Researcher: How does a nanobody grip a site where exposed aromatic and aliphatic side chains lie among charges of both signs? The target is a DUF5615 domain-containing protein from Katanobacteria.

Target sequence: MLKLLLDANISPETARFIRSLNINTKSLIEENLSGITDEEVVALAKKEKQVILTFDFDFGYIYQLKEQDKLGVVVLRIKDQTVESANSHLERFFNYIKQKKLNLSDTMAIIEEDKYRIHQKHK

Starting nanobody: DVQLVESGGGLVQPGGSLRLSCAASESIKDDDTMAWYRQGPGEQRELVAVIFRSDRTNYADSVKGRFTISRDNAKNMVYLLMSNLRPEDTAVYYCNRLEEDPWGQGTQVTVSS

Co-folded model of the target and the binder:
Amino acid sequence: MLKLLLDANISPETARFIRSLNINTKSLIEENLSGITDEEVVALAKKEKQVILTFDFDFGYIYQLKEQDKLGVVVLRIKDQTVESANSHLERFFNYIKQKKLNLSDTMAIIEEDKYRIHQKHK
Amino acid sequence: DVQLVESGGGLVQPGGSLRLSCAASESIKDDDTMAWYRQGPGEQRELVAVIFRSDRTNYADSVKGRFTISRDNAKNMVYLLMSNLRPEDTAVYYCNRLEEDPWGQGTQVTVSS
Repeated sequence: MLKLLLDANISPETARFIRSLNINTKSLIEENLSGITDEEVVALAKKEKQVILTFDFDFGYIYQLKEQDKLGVVVLRIKDQTVESANSHLERFFNYIKQKKLNLSDTMAIIEEDKYRIHQKHK
Repeated sequence: DVQLVESGGGLVQPGGSLRLSCAASESIKDDDTMAWYRQGPGEQRELVAVIFRSDRTNYADSVKGRFTISRDNAKNMVYLLMSNLRPEDTAVYYCNRLEEDPWGQGTQVTVSS
């Protein structure tokens, strides 16, 4: 079952939207954890078996450097970062993940304007 | 399209040093973060070093303390200084931005005892 941790650059309005899609979701903003470091965000997500959702490319590189650990990361790489735009892209992405039955728990997904880039560590 | 051209590879003895260079065909400021990857024989390409927009750096554990990534934005250059090289560092080295296609041809580093 998919569980998300929303980085502080993702609006709580998006957290509410994702919850309306029946996805277990926590927001760093709603948890009053906006000031923690990227390393602390990763540690929290690993402990709770959550997939990180963020606009920040740094988490993509953290995913790649953490070869030994299971980590799931979804990076929004879109020009229009309004709540409406982000929610629209995320709804389409989660429908795609559901249809394909993809497991995000050890996956880096990059949501781009017109495509997804999916990276998994196994050969 | 930004084209990335790697150079500076070669044959070196264990314990030796090399400096790799990555030349970009145009300004890389739009994304700012650049990385070095490597691919050994029969292996998957792996990230070895990253330099972020803030000039913060991070490294794979296997190279930490031995490799240094740096850049010169005025020249559109990214560098990887490799020291205390080991046979397991033998690979084709690539610069890239979060595994974007297309990749350059890379530069071969061979560490042979």

Modeller: It has to cover the greasy surface without stranding a charge. Every structure and outcome here is a model's prediction, plausible but untested. Numbering is sequential along each chain, not by an antibody scheme. Each variant is compared with the template, the best design so far.

Researcher: In the binder's CDR2, Phe52 rests against target Asp58 and Tyr61, while Tyr59 grazes target Leu65. Tighter or looser binding after F52L+Y59F?

Modeller: Looser, by prediction, with no reliable pose. Leucine may cover Tyr61 less well than a ring, though either change could be responsible.

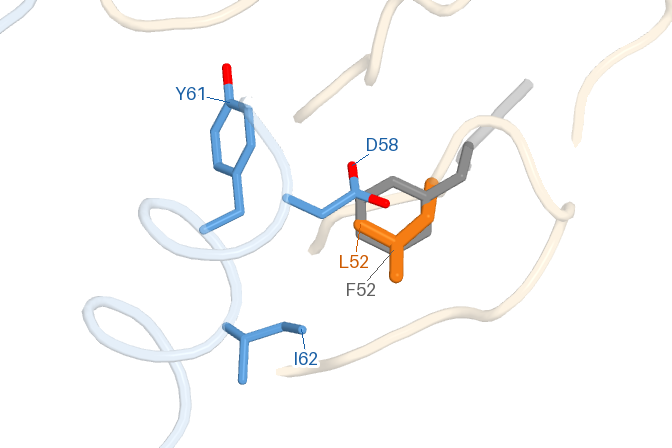
F52L beside target Asp58, Tyr61 and Ile62, with the old side chain gray, the new one orange and target residues blue. Throughout, dashed lines are the polar contacts of just the one model drawn; the text counts only contacts that most of the models share.

Researcher: Binder Glu100, in CDR3, forms a salt bridge with target Arg77 but lies near target Glu112. Does E100R bind less or more avidly?

Modeller: Less avidly, the model suggests, and its placement is uncertain. Reversing the charge probably turns attraction to Arg77 into repulsion.

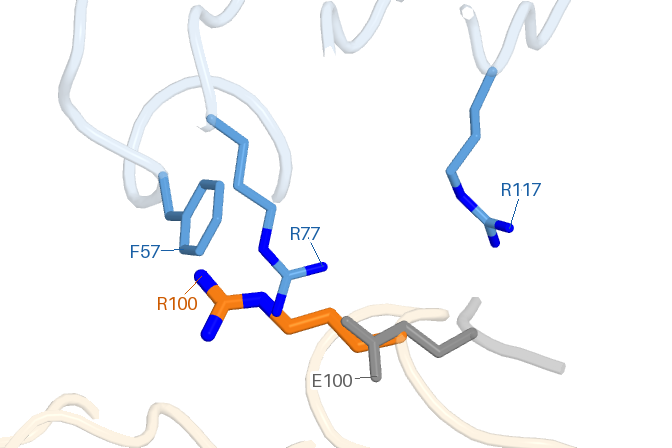
E100R with target Phe57, Arg77 and Arg117.

Researcher: Binder Asp31, in CDR1, has no steady target contact. If D31P were made, would binding suffer?

Modeller: No, it is predicted to hold steady. Proline makes no lasting contact either, and the loop apparently tolerates its rigidity. The template stays.

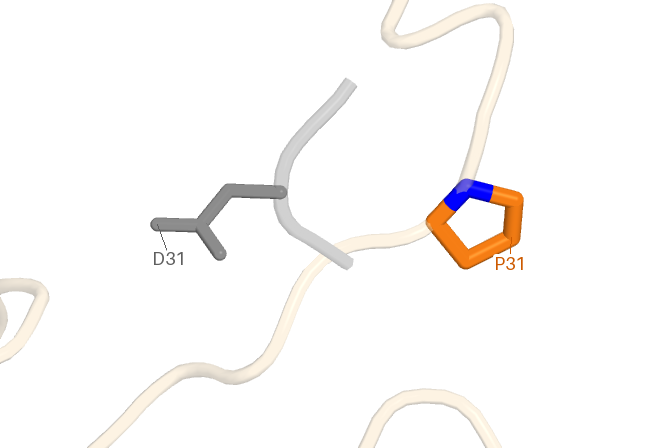
D31P, with no target residue close enough to draw.

Researcher: In CDR3, binder Leu98 nestles against target Phe57, Gly60, Tyr61, Met108 and Ile110, and its backbone hydrogen-bonds to Tyr61. Binder Asp101 has no steady partner. Tighter or looser after L98V+D101N?

Modeller: Predicted looser, without a dependable pose. Valine's shorter reach may matter, but so may the lost charge.

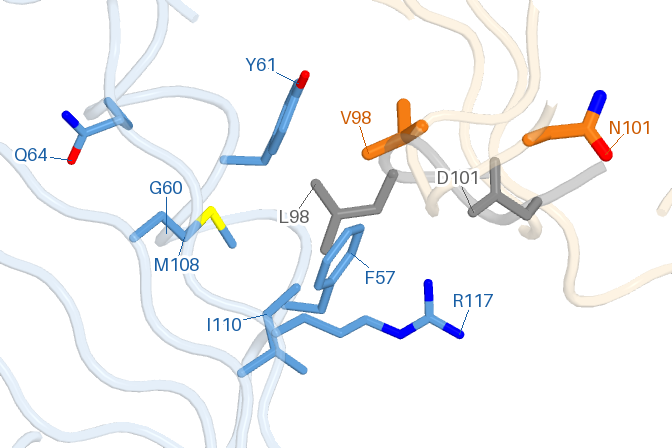
L98V+D101N with target Phe57, Tyr61, Ile110 and Arg117.

Researcher: E100Q+D101S neutralizes both the binder's partner for target Arg77 and its unpaired neighbour. Less or more avid?

Modeller: Less avid in the prediction, with no settled arrangement. The loop plausibly needs some negative charge near the target's arginines.

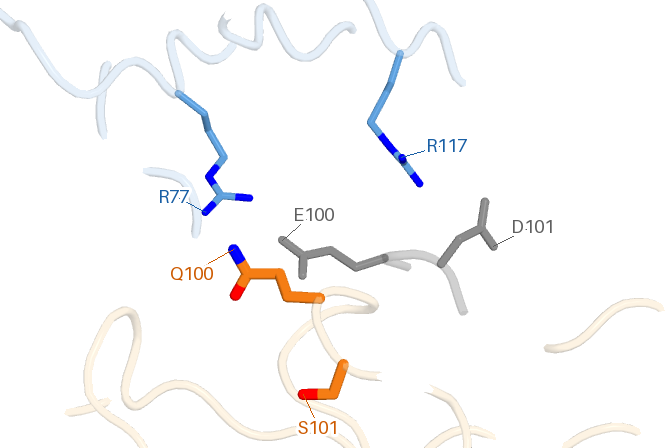
E100Q+D101S with target Arg77 and Arg117.

Researcher: Binder Asn58, in CDR2, leans on target Leu65. Would N58Q hurt binding?

Modeller: No, computed binding is about level. The longer amide keeps the Leu65 contact, and the template is unchanged.

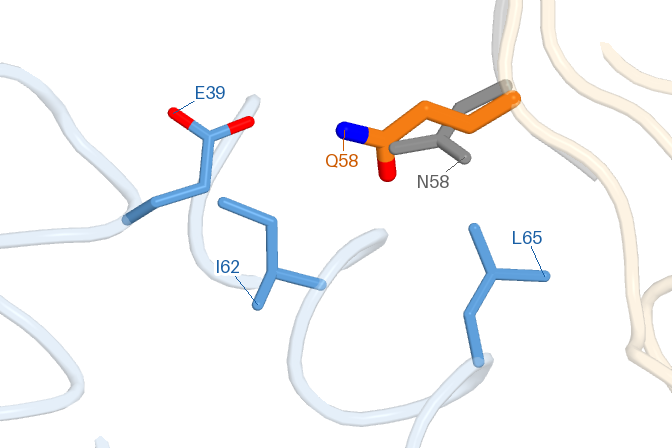
N58Q with target Glu39, Ile62 and Leu65.

Researcher: In CDR3, binder Arg97 brushes target Tyr61. Binder Glu99 hydrogen-bonds to target Gln64 and His119, and through its backbone to Arg117. Tighter or looser after R97V+E99D?

Modeller: Neither, really, in the model, so neither change is kept. Val97 skims Phe57 and Tyr61. Asp99 holds His119 and Arg117 but loses Gln64, suggesting that bond is dispensable.

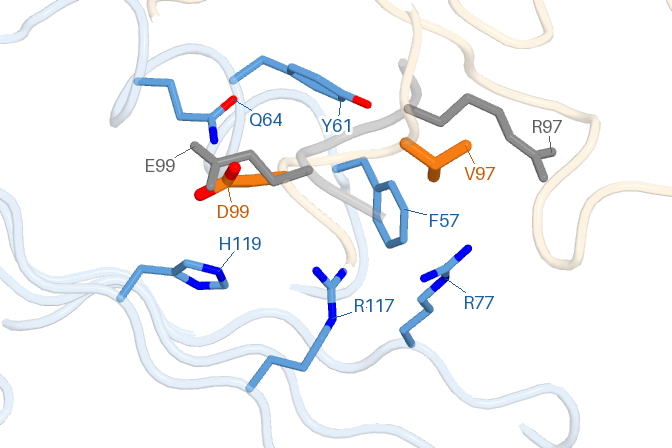
R97V+E99D with target Tyr61, Gln64, Arg117 and His119.

Researcher: Binder Thr33, in CDR1, lies against target Tyr61, as does Phe52. Does T33L+F52R bind less or more avidly?

Modeller: Less avidly, as modelled, with no trustworthy pose. Added bulk at 33 or a charge replacing the ring could disturb the packing around Tyr61.

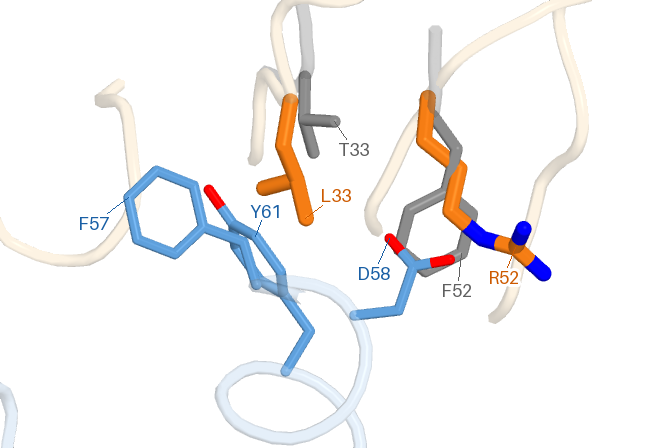
T33L+F52R with target Phe57, Asp58 and Tyr61.

Researcher: F52L+D101S replaces the binder's ring over target Asp58 and Tyr61, along with its unpaired aspartate. Would binding suffer?

Modeller: Yes, it is expected to, and the pose is unresolved. Both changes have appeared in other weaker pairs, so the blame remains unclear.

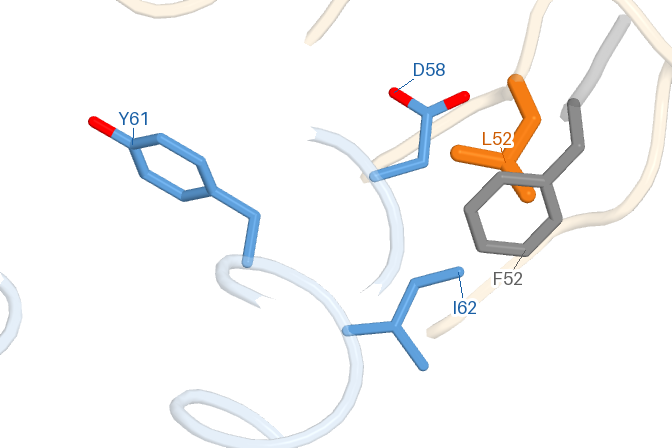
F52L with target Asp58, Tyr61 and Ile62.

Researcher: Binder Phe52 and Leu98 both touch target Tyr61. Tighter or looser after F52I+L98I?

Modeller: Looser, says the model, which cannot place it with confidence. Both positions stay hydrophobic, so shape may matter: isoleucine branches right beside the backbone.

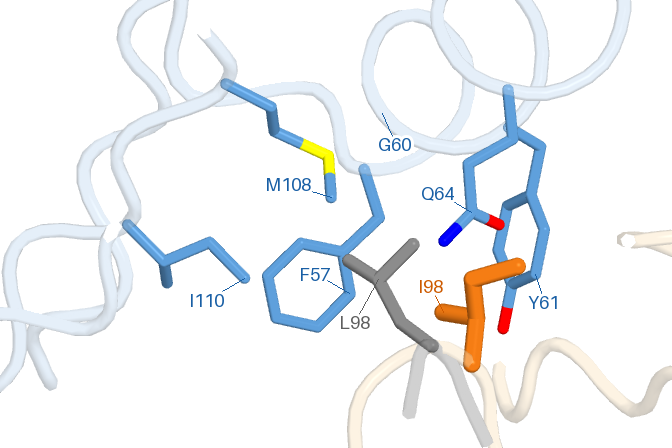
L98I with target Phe57, Tyr61, Met108 and Ile110.

Researcher: E100D shortens the binder acid that pairs with target Arg77. Less or more avid?

Modeller: More avid, by prediction, and it becomes the template. Asp100 keeps that bridge and remains near target Glu112. The binder's Leu98 backbone now bonds to Arg77 and its Asp101 pairs with target Arg117, while its Glu99 loses hydrogen bonds to Arg117 and target His119. The shorter acid seemingly lets the loop settle differently.

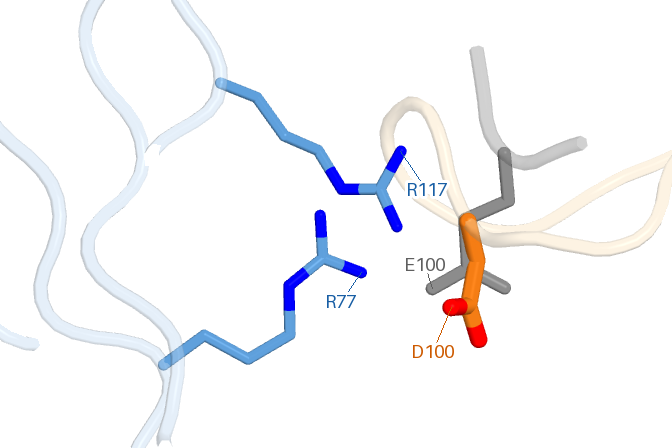
E100D with target Arg77 and Arg117.

Researcher: Binder Glu99 now hydrogen-bonds to target Gln64 and rests on His119. Would binding suffer with E99L?

Modeller: Yes, the model expects so. Leu99 touches target Gln64, Met108 and His119, with a backbone bond to Arg117, and binder Asp31 gains a bridge to target Arg77. In this loop arrangement, those gains may not repay the lost side-chain bond.

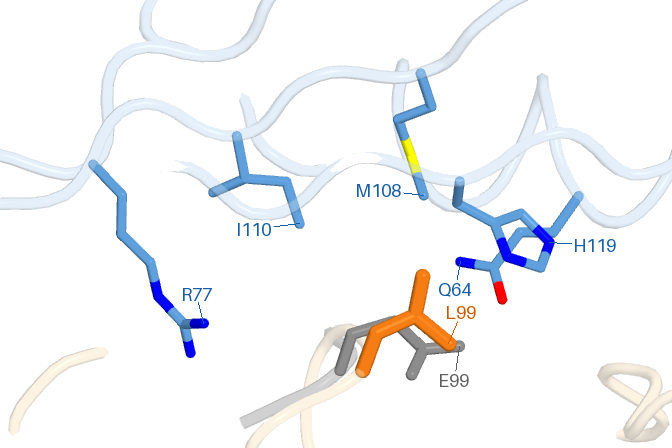
E99L with target Gln64, Met108 and His119.

Researcher: Binder Asn58 touches target Leu65. Binder Leu98 fills the patch from target Phe57 to Ile110, its backbone bonded to Tyr61 and Arg77. Tighter or looser after N58Q+L98Q?

Modeller: Predicted tighter, and both changes enter the template. Gln58 stays on Leu65. Gln98 keeps the backbone bonds but packs only against Phe57. Binder Arg56 gains a bridge to target Glu39, binder Thr33 reaches target Asp58, and framework Tyr37 lets go of target Gln64. The nanobody may be reseating. N58Q was neutral earlier, which hints at L98Q without isolating it.

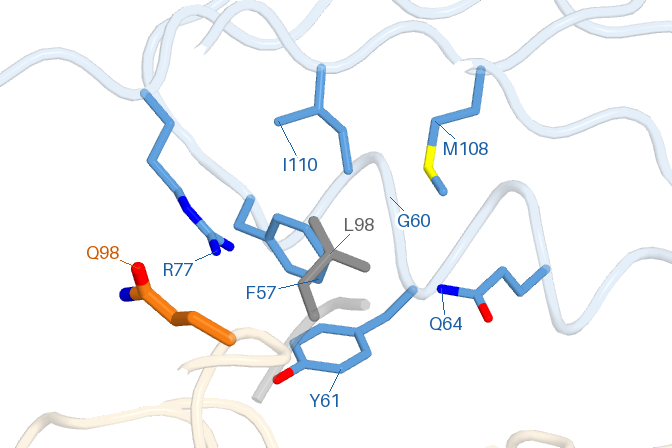
L98Q with target Phe57, Tyr61, Arg77 and Ile110.

Researcher: Binder Gln98 and Glu99 both touch target Phe57, and Glu99 also bonds to target Gln64 and Arg117. Does Q98L+E99F bind less or more avidly?

Modeller: Far less avidly, as computed, with no credible pose. Two adjacent hydrophobic side chains might compete for one patch, and the salt bridge to Arg117 is forfeited.

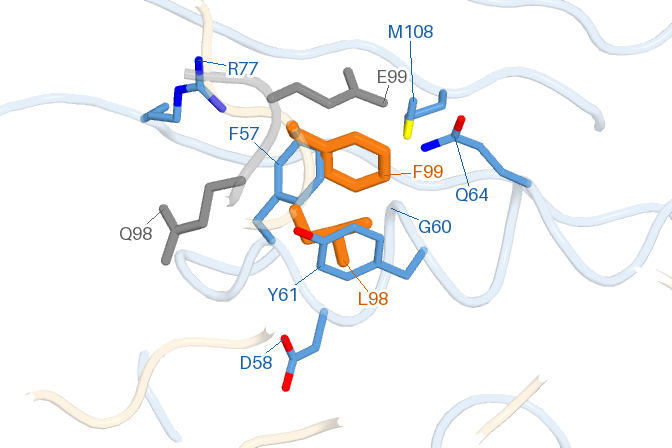
Q98L+E99F with target Phe57, Tyr61, Gln64 and Arg77.

Researcher: Binder Phe52 now covers target Asp58, Tyr61 and Ile62, with Gln98 on target Phe57. Would F52L+Q98L harm binding?

Modeller: Yes, severely in the prediction, and the pose is uncertain. It removes the ring and undoes part of the preceding gain, and either could matter.

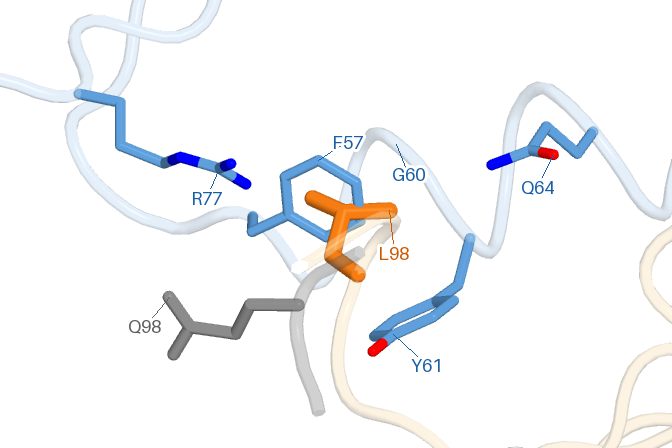
Q98L with target Phe57, Tyr61 and Arg77.

Researcher: F52E changes only that binder ring over target Asp58, Tyr61 and Ile62. Tighter or looser?

Modeller: Much looser, the model indicates. Glu52 loses the packing and sets a negative charge beside Asp58, which binder Thr33 also stops touching. Repulsion and lost coverage probably outweigh a new bridge from binder Asp101 to target Lys115.

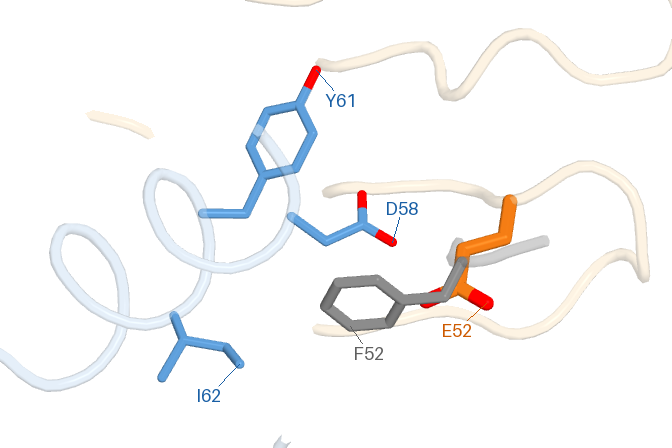
F52E with target Asp58, Tyr61 and Ile62.

Researcher: Binder Tyr59 only grazes target Leu65. Is Y59Q less or more avid?

Modeller: About equally avid, by prediction, so the template stands. Gln59 is just as peripheral. Binder Asp100 loses its bridge to target Arg77, evidently at little cost.

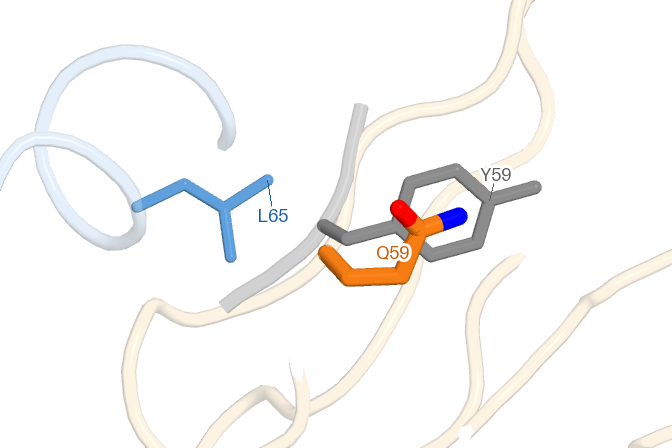
Y59Q with target Leu65.

Researcher: On this template, binder Glu99 touches target Phe57 and bonds to Gln64 and Arg117. If E99L were made here, would binding suffer?

Modeller: No, predicted binding actually improves, making this the template. Leu99 lies against target Gly60, Tyr61 and Ile110, with backbone bonds to Tyr61, Arg77 and Arg117. Binder Tyr37 regains Gln64 and reaches Tyr61, although the binder's Phe52 leaves Tyr61 and its Asp100 leaves Arg77. The same change hurt beside Leu98, so Gln98 has probably freed the hydrophobic patch for its neighbour.

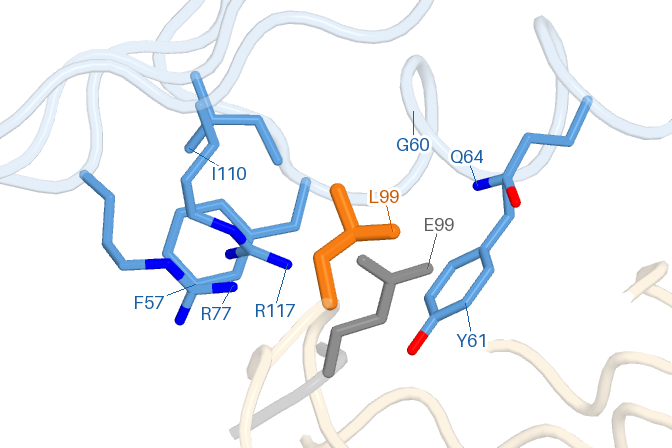
E99L with target Gly60, Tyr61, Arg77, Ile110 and Arg117.

Researcher: In CDR3, binder Asn96 hydrogen-bonds to target Tyr61, and Leu99 occupies that patch. Tighter or looser after N96Y+L99Y?

Modeller: Far looser, as modelled. Tyr96 scarcely reaches Tyr61. Tyr99 lies against target Phe57, Arg77, Ile110 and Arg117 instead, and both it and binder Gln98 lose their backbone bonds to Tyr61. The rings may be too bulky for close seating, though their effects cannot be separated.

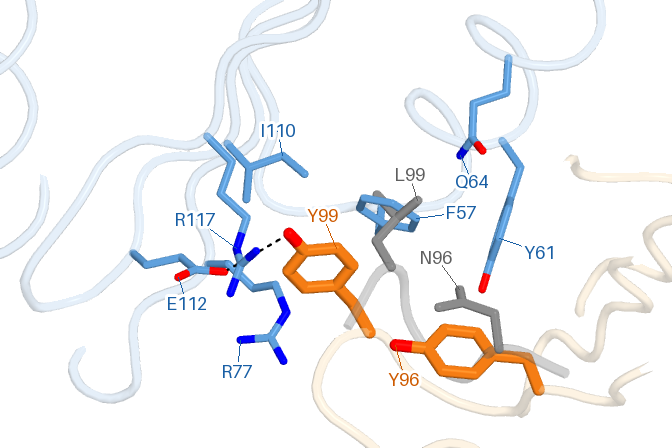
N96Y+L99Y with target Phe57, Tyr61, Arg77, Ile110 and Arg117.

Researcher: Which design is best overall?

Modeller: The one carrying N58Q+L98Q+E99L+E100D. It has a confidently modelled interface and is predicted to bind far better than the start.

Final nanobody: DVQLVESGGGLVQPGGSLRLSCAASESIKDDDTMAWYRQGPGEQRELVAVIFRSDRTQYADSVKGRFTISRDNAKNMVYLLMSNLRPEDTAVYYCNRQLDDPWGQGTQVTVSS

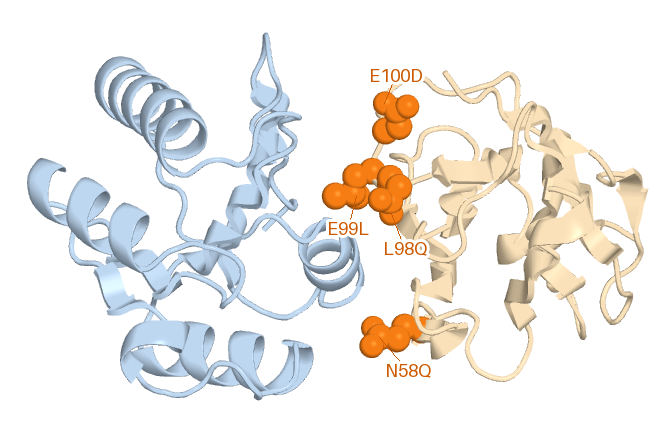
The final complex, with the target pale blue, the binder pale orange and side chains differing from the start as orange spheres.

Researcher: What does this target want from a binder?

Modeller: The predictions favor enclosing the target's helical Tyr61 with binder Thr33, Ala35, Tyr37, Leu47, Val50 and a hydrogen bond from Asn96. They favor phenylalanine at binder 52, against target Asp58 and Ile62. In CDR3, they favor glutamine at 98 followed by leucine at 99, so that the leucine covers target Gly60, Tyr61 and Ile110 while the backbone bonds to Tyr61, Arg77 and Arg117.

Around that core, they favor a short acid at binder 100 and complementary charges: binder Asp101 by target Lys115 and Arg117, binder Arg53 by target Asp56 and Asp58, and binder Arg56 by target Glu39, which binder Gln58 also hydrogen-bonds. Binder positions 31 and 59 look tolerant.

They disfavor an acid at 52, arginine at 100 and, less certainly because those changes came in pairs, other replacements at 52 or rings at 96 and 99. Above all, they favor choosing 98 and 99 together, since leucine at 99 helps only once its neighbour is glutamine.